Biochemist: The target is a DUF982 domain-containing protein from Ensifer: MVESWNKCVIISLPELDGAQIVWTPNKATVLLGENWPAASGVAYFDAVDKCSDAMVGTYPWEQVRVAFIAAIAEAKVTRLR

The starting binder is an antibody Fv: VH: QVQLVQSGAEVKKPGSSVKVSCKASGGSISDGAISWVRQAPGQGLEWMGWIVPKYGTINYAQKFQGRVIITADESSNTAYMELNSLKSEDTAVYYCAKRDIPDYYSGSRSHGETKEIWGQGTMVTVSS VL: DIVLTQTPLSLPVSLGDQASISCRSSQSHLSKILPLFLHWYLQKPGQSPKLLIYKGSNRASGVPDRFSGSGSGTDFTLKISRVEAEDLGVYFCSQAVQDSLPTFGAGTKLELK

Predicted structure:
């Protein structure tokens, strides 16, 4: 069973109360798809695209974290960790 | 040209186990994801799980969790799928498939040409 | 688990016809991004399945441009602009999102009238 990223990402999103602790591409996918403040931009779609590849095993799970962080920066989402 | 050659057909009794092999040639099994998919006679496809040997990641479909073991042996360039506690409804053709890891580091935004190669299939018949 | 409902289950055609195959995902959440998680396969008679379209609309290596995929929300379509004999077989959609493991639709058999 695949565990998680080596390090989590912790963010605050406008529509959600409390910090969101992200350990996996699966959780990242939910936040990008349902709770992202502006579902647009190059880094956003790159992150979604890599999440999709991760679901079928063609993109390394650890590297999805990198793309997710780029989407966080692009959307100016508050990153706590 | 990568090719995947699977082990031959097997006839098994209920309660036993089967281990199907998938040997790659023309490329390394570590250069992509290896998936296992089965197809019961006259029925559709069922995804069982995948392994990415390079990164050591494995994922199993919930239906098969606890009964399936997917492994890879880089020295023999072979992936394996073992299915335990066989039942008659496990009678199916079992396929391995390899999809290359996209080259995101080429400096292009293109995901490149996606290639996916399937083995010829291995018939496993479970009967008393 | 995601249920993928394909229609029709059988599609009789004449060579040269346009063909349209539908796939509907039971995943009502994440509809904005669902197309990027949907893939299409073709299994010709007596052969292994082959990836045809990935991430909704991208043709896999060697797939001719008469094949196109589209969709939005939970509704996805594979179209063949001019059916050739080599296109006959069973078409499957497939999707894997979030907590759902990969699943396949039941298939659509494209066959001659």
């Amino acid at each position: 069973m695949v565990e998680s990223w080596n390090k989590c990402v912790i963010i605050s999103l406008p529509e959600l109360d409390g910090a969101q602790i992200v350990w996996t591409p699966n959780k990242a996918t939910v936040l990008l798809g349902e709770n992202w403040p502006a579902a647009s931009g190059v880094a956003y779609f790159d992150a979604v695209d890599k999440c999709s590849d991760a679901m079928v095993g063609t993109y390394p799970w650890e590297q999805v974290r990198v793309a997710f962080i780029a989407a966080i920066a692009e959307a100016k989402v508050t990153r706590l960790r | 040209q990568v090719q995947l050659v699977q082990s031959g057909a097997e006839v098994k009794k209920p309660g036993s186990s089967v281990k199907v092999s998938c040997k790659a040639s023309g490329g390394s099994i570590s250069d992509g994801a290896i998936s296992w998919v089965r197809q019961a006679p006259g029925q559709g496809l069922e995804w069982m799980g995948w392994i990415v040997p390079k990164y050591g990641t494995i994922n199993y479909a919930q239906k098969f969790q606890g009964r399936v073991i997917i492994t890879a042996d880089e020295s023999s360039n072979t992936a394996y799928m073992e299915l335990n506690s066989l039942k008659s409804e496990d009678t199916a053709v079992y396929y391995c498939a390899k999809r290359d890891i996209p080259d995101y580091y080429s400096g292009s935004r293109s995901h490149g040409e996606t290639k996916e190669i399937w083995g010829q299939g291995t018939m496993v018949t479970v009967s008393s | 688990d995601i249920v993928l409902t394909q229609t029709p289950l059988s599609l009789p055609v004449s060579l040269g016809d346009q063909a349209s195959i539908s796939c509907r995902s039971s995943q009502s959440h994440l509809s904005k991004i669902l197309p990027l998680f949907l893939h299409w396969y073709l299994q010709k008679p007596g052969q292994s399945p082959k990836l045809l379209i990935y991430k909704g609309s991208n043709r896999a290596s060697g797939v001719p441009d008469r094949f196109s995929g589209s969709g939005s929300g939970t509704d996805f379509t594979l179209k063949i602009s001019r059916v050739e004999a080599e296109d006959l077989g069973v078409y499957f959609c497939s999707q894997a999102v979030q907590d759902s493991l990969p699943t396949f639709g039941a298939g659509t058999k494209l066959e001659l009238k």

Where does it sit?

Structural biologist: Mainly on helical stretches around N26–E34 and V48–V56, and the G57–P60 loop. Numbering is sequential along each chain; antibody residues carry VH or VL, and the rest are the target's. All structures and effects on binding are computed predictions, not measurements.

Biochemist: What do VH T57A, VH R99Y and VL A96R do?

Structural biologist: VH R99 rests against T58, while VH T57 grazes V2 and VL A96 grazes M55. The design is computed to be strongly unfavorable. No reliable pose emerges, so contacts cannot explain why.

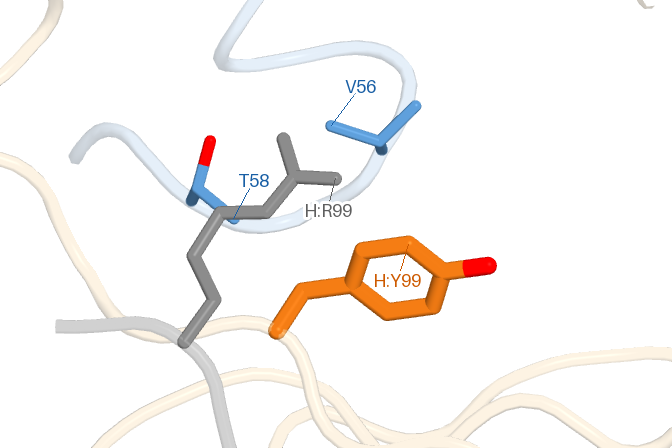
VH R99Y near V56 and T58, with the old side chain gray, the new one orange and target residues blue. In every panel, a dashed line is a polar contact in that particular model; the text goes by what most predictions agree on, which may be fewer bonds.

Biochemist: And VH Y104W with VH Y105F, in CDR-H3?

Structural biologist: VH Y104 lies against K50 and Y59 and hydrogen-bonds to D53; VH Y105 has no steady partner. The computed effect is neutral, so the baseline stays. Tryptophan keeps the packing but loses the bond, perhaps offset by a new salt bridge from VH R109 to D53.

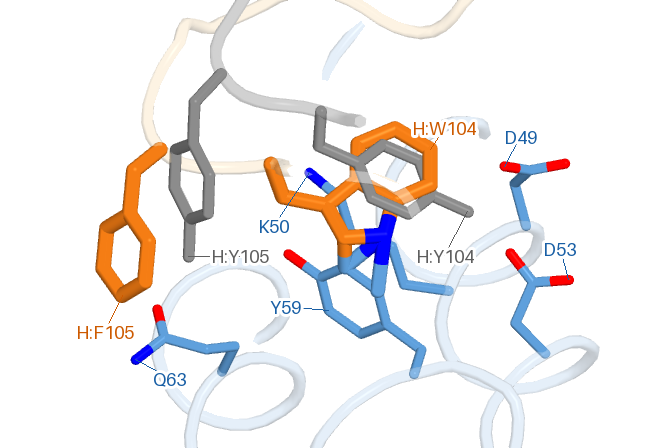
VH Y104W and VH Y105F with K50, D53 and Y59.

Biochemist: What about VH V52T and VL S100A?

Structural biologist: VH V52, in CDR-H2, touches G57; VL S100 makes no lasting contact. The pair is computed to be favorable and becomes the baseline. Threonine, similar in size to valine, hydrogen-bonds to the G57 backbone, and VH W50 adds packing with M55 and W61. That bond plausibly helps, though neither mutation is isolated.

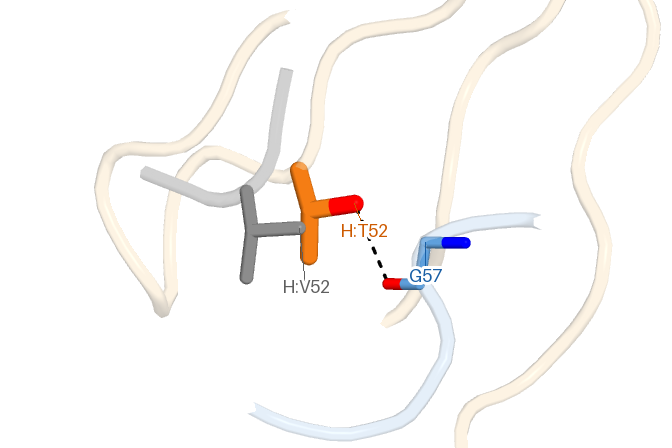
VH V52T beside G57.

Biochemist: VH Y55P, VL I33T and VL D99R?

Structural biologist: VH Y55 covers T58, Y59 and P60; VL I33 meets T29, G33 and V48; VL D99 brushes N26. This combination is computed to be very unfavorable. Its placement is uncertain, but stripping two packing side chains may be responsible.

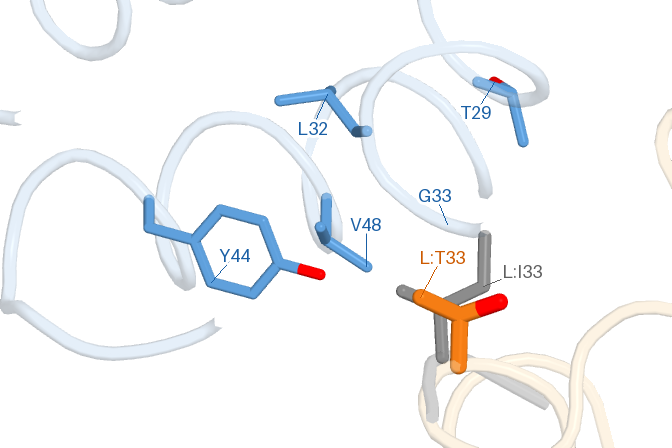
VL I33T near T29, G33 and V48.

Biochemist: How do VL K32R and VL L36A fare, in CDR-L1?

Structural biologist: The lysine touches A39; the leucine touches V48 and bonds through its backbone to S52. They are computed to be favorable, and both are kept. Alanine retains the S52 bond, while arginine hydrogen-bonds to the backbones of L32, G33 and W36. Its guanidinium probably suits this cluster of carbonyls, though the mutations share the credit.

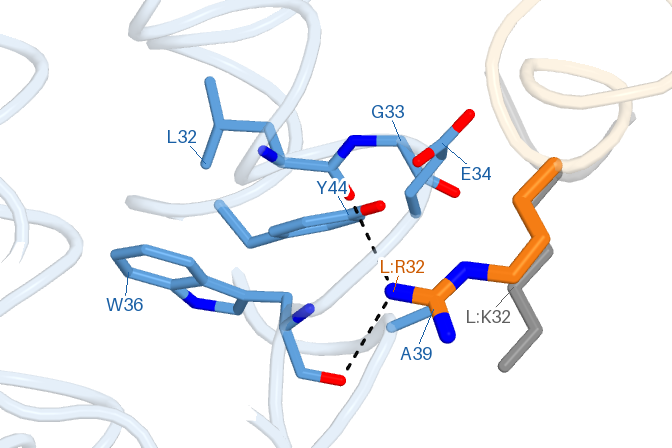
VL K32R with L32, G33, W36 and A39.

Biochemist: And VH K54L, VL H29S and VL P102I?

Structural biologist: Only VL H29 has a steady contact, with E34. Computed to be favorable, this becomes the baseline. Serine hydrogen-bonds to E34, isoleucine skims M55 and V56, and leucine stays free. A small donor may suit the carboxylate, but its contribution cannot be separated.

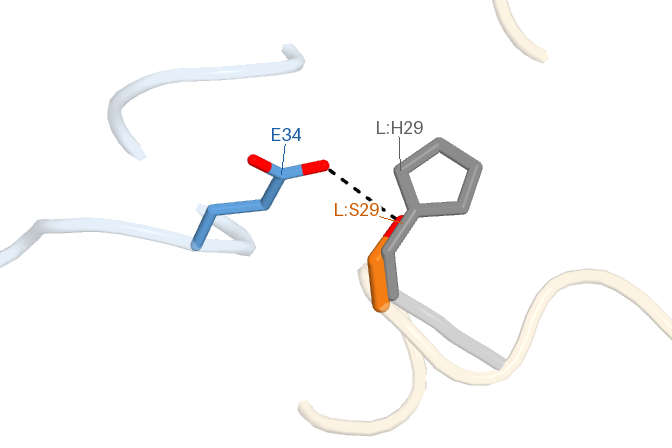
VL H29S beside E34.

Biochemist: What about VH Y55P with VL L30M?

Structural biologist: The tyrosine spans T58–P60, and the leucine meets G33 and E34. The result is computed to be unfavorable. Methionine adds T29, V30 and a backbone bond to E34, but proline loses the loop, which likely outweighs those gains.

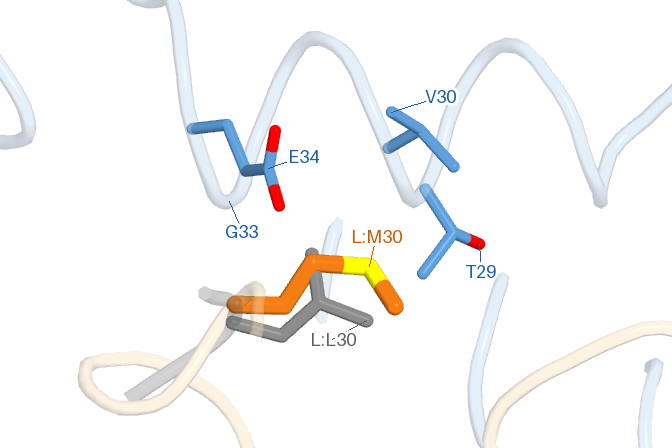
VL L30M with T29, V30, G33 and E34.

Biochemist: VL I33L, VL F37Y and VL Q98R?

Structural biologist: VL I33 contacts T29, G33 and V48; VL F37 sits among T29, C51, S52 and M55; VL Q98 touches V30. The design is computed to be strongly unfavorable. Yet leucine adds L32, tyrosine bonds to T29, and arginine forms a salt bridge with E34. The contacts don't explain the drop.

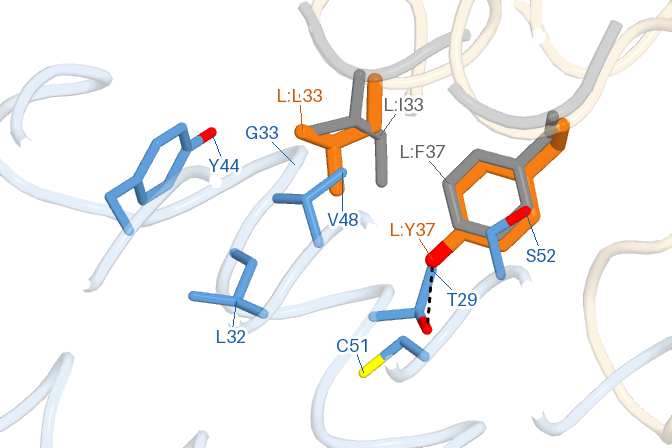
VL F37Y and VL I33L near T29, L32, V48 and C51.

Biochemist: And VH I101Y with VL I33T?

Structural biologist: VH I101 leans on T58, and VL I33 on T29, G33 and V48. These mutations are computed to be unfavorable. Tyrosine keeps T58, though VH Y55 loses it, and threonine trades T29 for L32. Crowding at T58 or polarity beside V48 could be the cost.

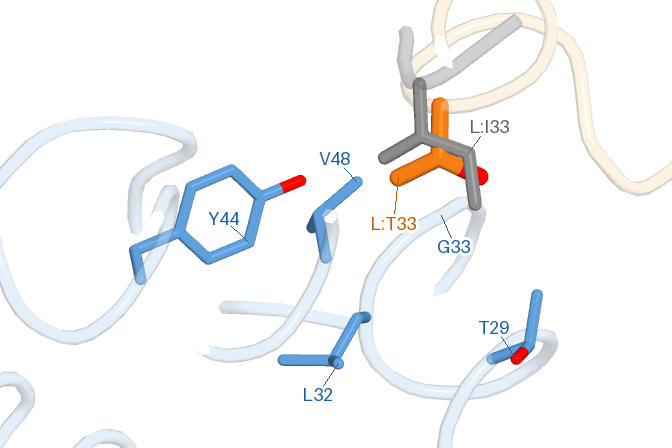
VL I33T with T29, L32, G33 and V48.

Biochemist: What happens with VH D100H and VL F37T?

Structural biologist: The aspartate grazes T58, while the phenylalanine fills the patch between T29 and M55. The pair is computed to be highly unfavorable. Histidine still only grazes T58, and threonine scarcely reaches S52, so losing the ring's packing is the likely cause.

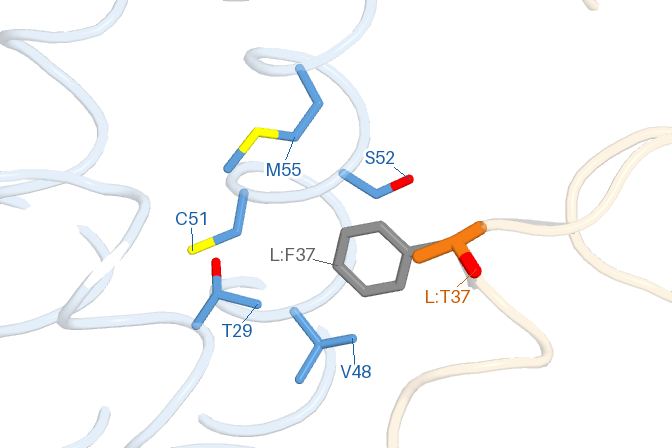
VL F37T with T29, C51, S52 and M55.

Biochemist: VL R32N and VL I102P?

Structural biologist: The arginine bonds to the L32, G33 and W36 backbones; the isoleucine skims M55 and V56. This is computed to be unfavorable. Asparagine instead touches G33 and bonds to Y44, and proline loses contact. Asparagine is probably too short to span those carbonyls.

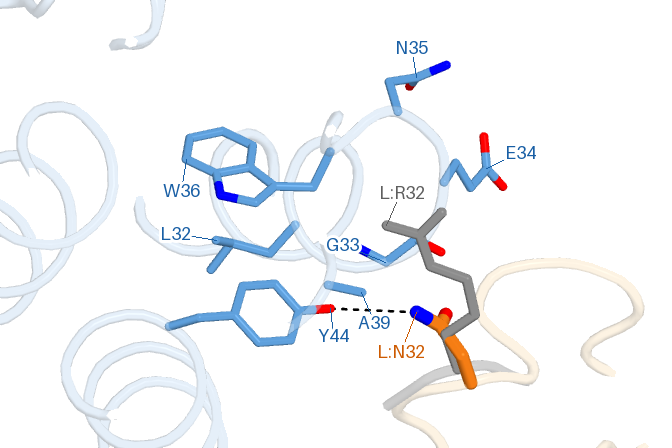
VL R32N near G33, W36 and Y44.

Biochemist: How about VH Y55D and VL R32E?

Structural biologist: They replace the ring on T58–P60 and the donor to those same carbonyls. The outcome is computed to be unfavorable. Aspartate only brushes P60–E62, and glutamate A39. Both losses may matter, since carboxylates supply neither broad packing nor hydrogen-bond donors.

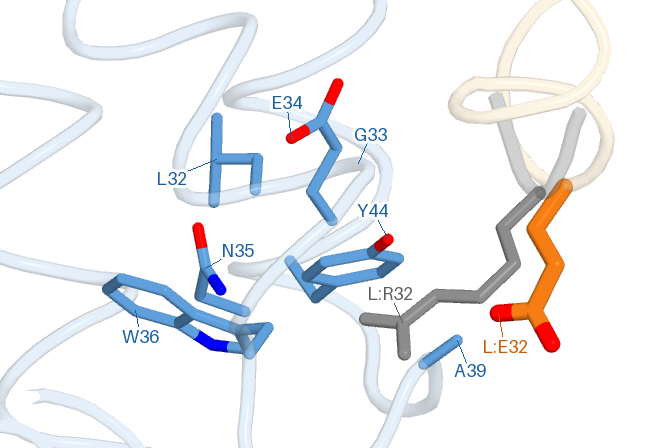
VL R32E near L32, G33, W36 and A39.

Biochemist: And VH A33I, VH T52N and VL A96E?

Structural biologist: VH A33 touches G57, VH T52 bonds to its backbone, and VL A96 grazes M55 and V56. Together the mutations are computed to be strongly unfavorable. Asparagine keeps the bond, isoleucine adds T58 and glutamate meets V56, but VH W50 loses its M55 and W61 contacts. Added bulk may displace that tryptophan.

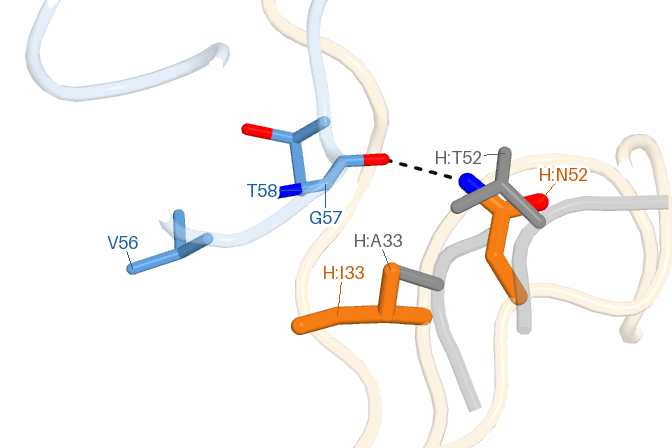
VH A33I and VH T52N with V56, G57 and T58.

Biochemist: What do VL I33V and VL K55L do?

Structural biologist: The isoleucine contacts T29, G33 and V48; the lysine, in CDR-L2, forms a salt bridge with D53. The design is computed to be unfavorable. Valine loses T29, and leucine cannot pair with D53, although VH R109 does. Either loss could account for it.

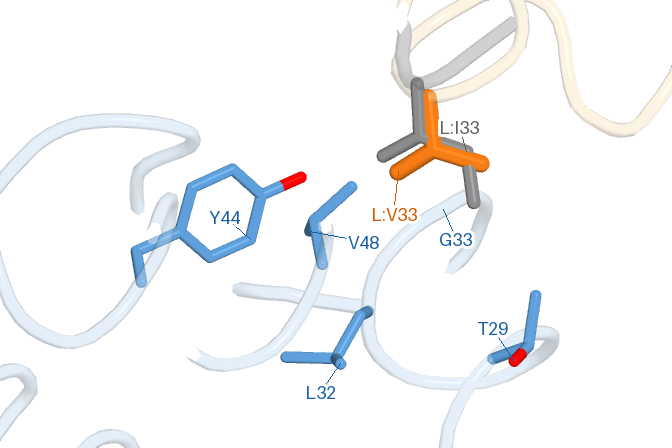
VL I33V with T29, G33 and V48.

Biochemist: VL R32S with VL F37R?

Structural biologist: The original arginine bonds to backbone around G33, and the phenylalanine lies against T29, C51, S52 and M55. This pair is computed to be very unfavorable. No dependable pose results, possibly because two anchors disappear together.

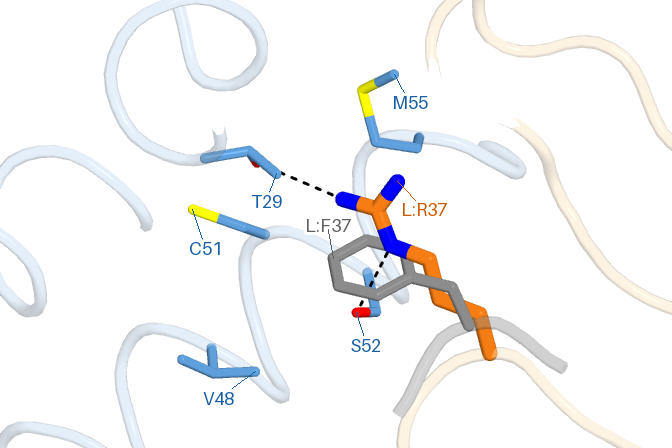
VL F37R near T29, C51, S52 and M55.

Biochemist: What about VH A33H, VH I58Y and VL R32F?

Structural biologist: VH A33 touches G57, VH I58 brushes M1 and W61, and VL R32 bonds to the target's backbone. The set is computed to be strongly unfavorable. Histidine bonds to the V56 backbone, tyrosine meets M1, and phenylalanine reaches only A39. VH W50 again loses M55 and W61, suggesting that VH position 33 has little room.

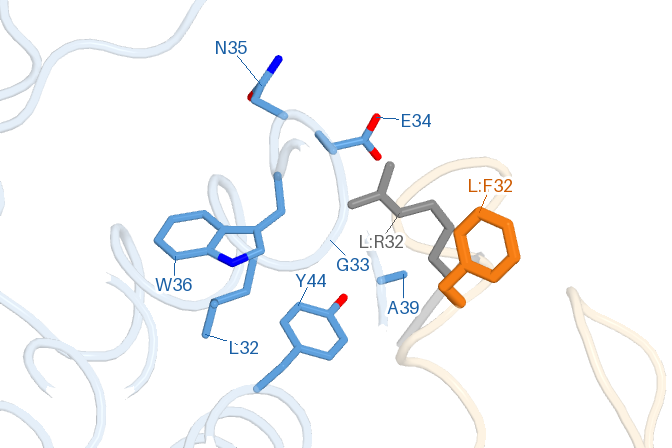
VL R32F near G33, W36 and A39.

Biochemist: And VH I101L, VH S106E and VL P35I?

Structural biologist: Only VH I101 steadily touches the target, at T58. The mutations are computed to be favorable and carry forward. Leucine keeps T58, and the other two remain free. VH P102 gains T58, VL L30 gains V30, and VL R32 bonds to the P37 backbone, so the loops may settle better.

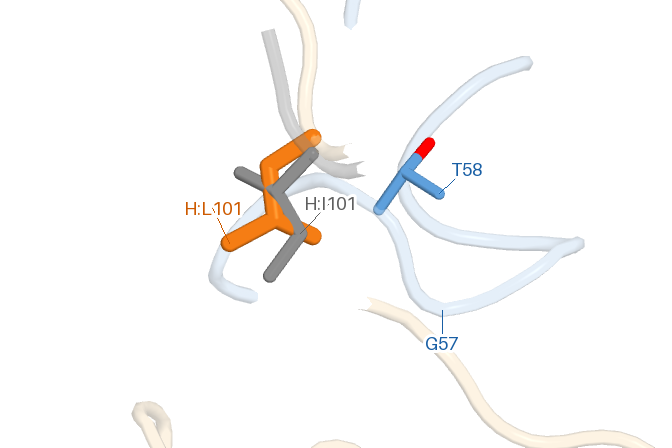
VH I101L beside G57 and T58.

Biochemist: VH I58R and VL L101E?

Structural biologist: Neither original residue has a steady contact. The pair is computed to be favorable and joins the baseline. Arginine merely brushes W61 and glutamate stays free. VL Q98 gains T29 and a backbone bond to N26, but other contacts fade, leaving the reason unclear.

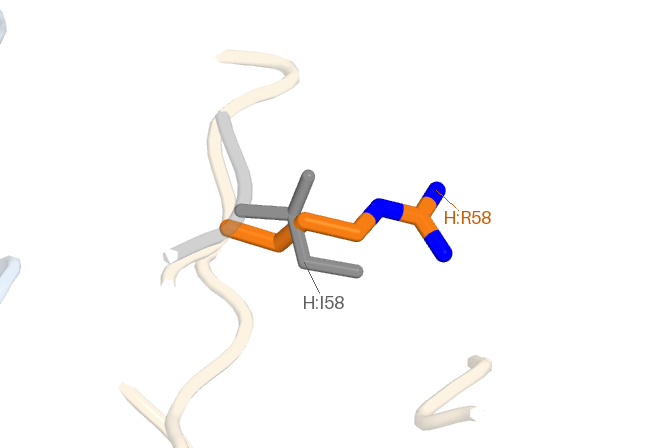
VH I58R, with no target residue close enough to draw.

Biochemist: Which design comes out best?

Structural biologist: That one, computed to be far more favorable than the start: VH: QVQLVQSGAEVKKPGSSVKVSCKASGGSISDGAISWVRQAPGQGLEWMGWITPLYGTRNYAQKFQGRVIITADESSNTAYMELNSLKSEDTAVYYCAKRDLPDYYEGSRSHGETKEIWGQGTMVTVSS VL: DIVLTQTPLSLPVSLGDQASISCRSSQSSLSRILIAFLHWYLQKPGQSPKLLIYKGSNRASGVPDRFSGSGSGTDFTLKISRVEAEDLGVYFCSQAVQDAEITFGAGTKLELK

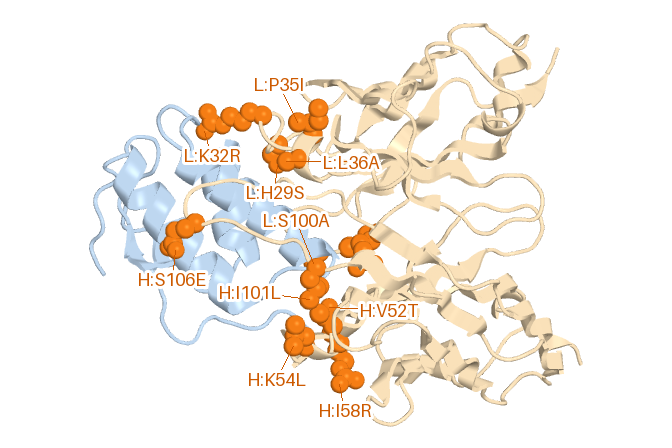
The final complex, with the target pale blue, the binder pale orange and side chains that differ from the start as orange spheres.

Biochemist: So what does this target want?

Structural biologist: On the helices, the predictions favor phenylalanine at VL 37 and isoleucine at VL 33 for packing, arginine at VL 32 for backbone carbonyls, serine at VL 29 for E34, and positive charge near D49 and D53. Around the G57 loop, they favor aromatic VH W50, VH Y55 and VH Y104, a compact hydrogen-bonding threonine at VH 52, and leucine at VH 101 against T58.

Because mutations come in groups, these preferences are inferences. The predictions argue against bulk at VH 33 or VL 96, removing the VH Y55 ring, and replacing VL R32, VL I33 or VL F37, even when the substitute makes more contacts.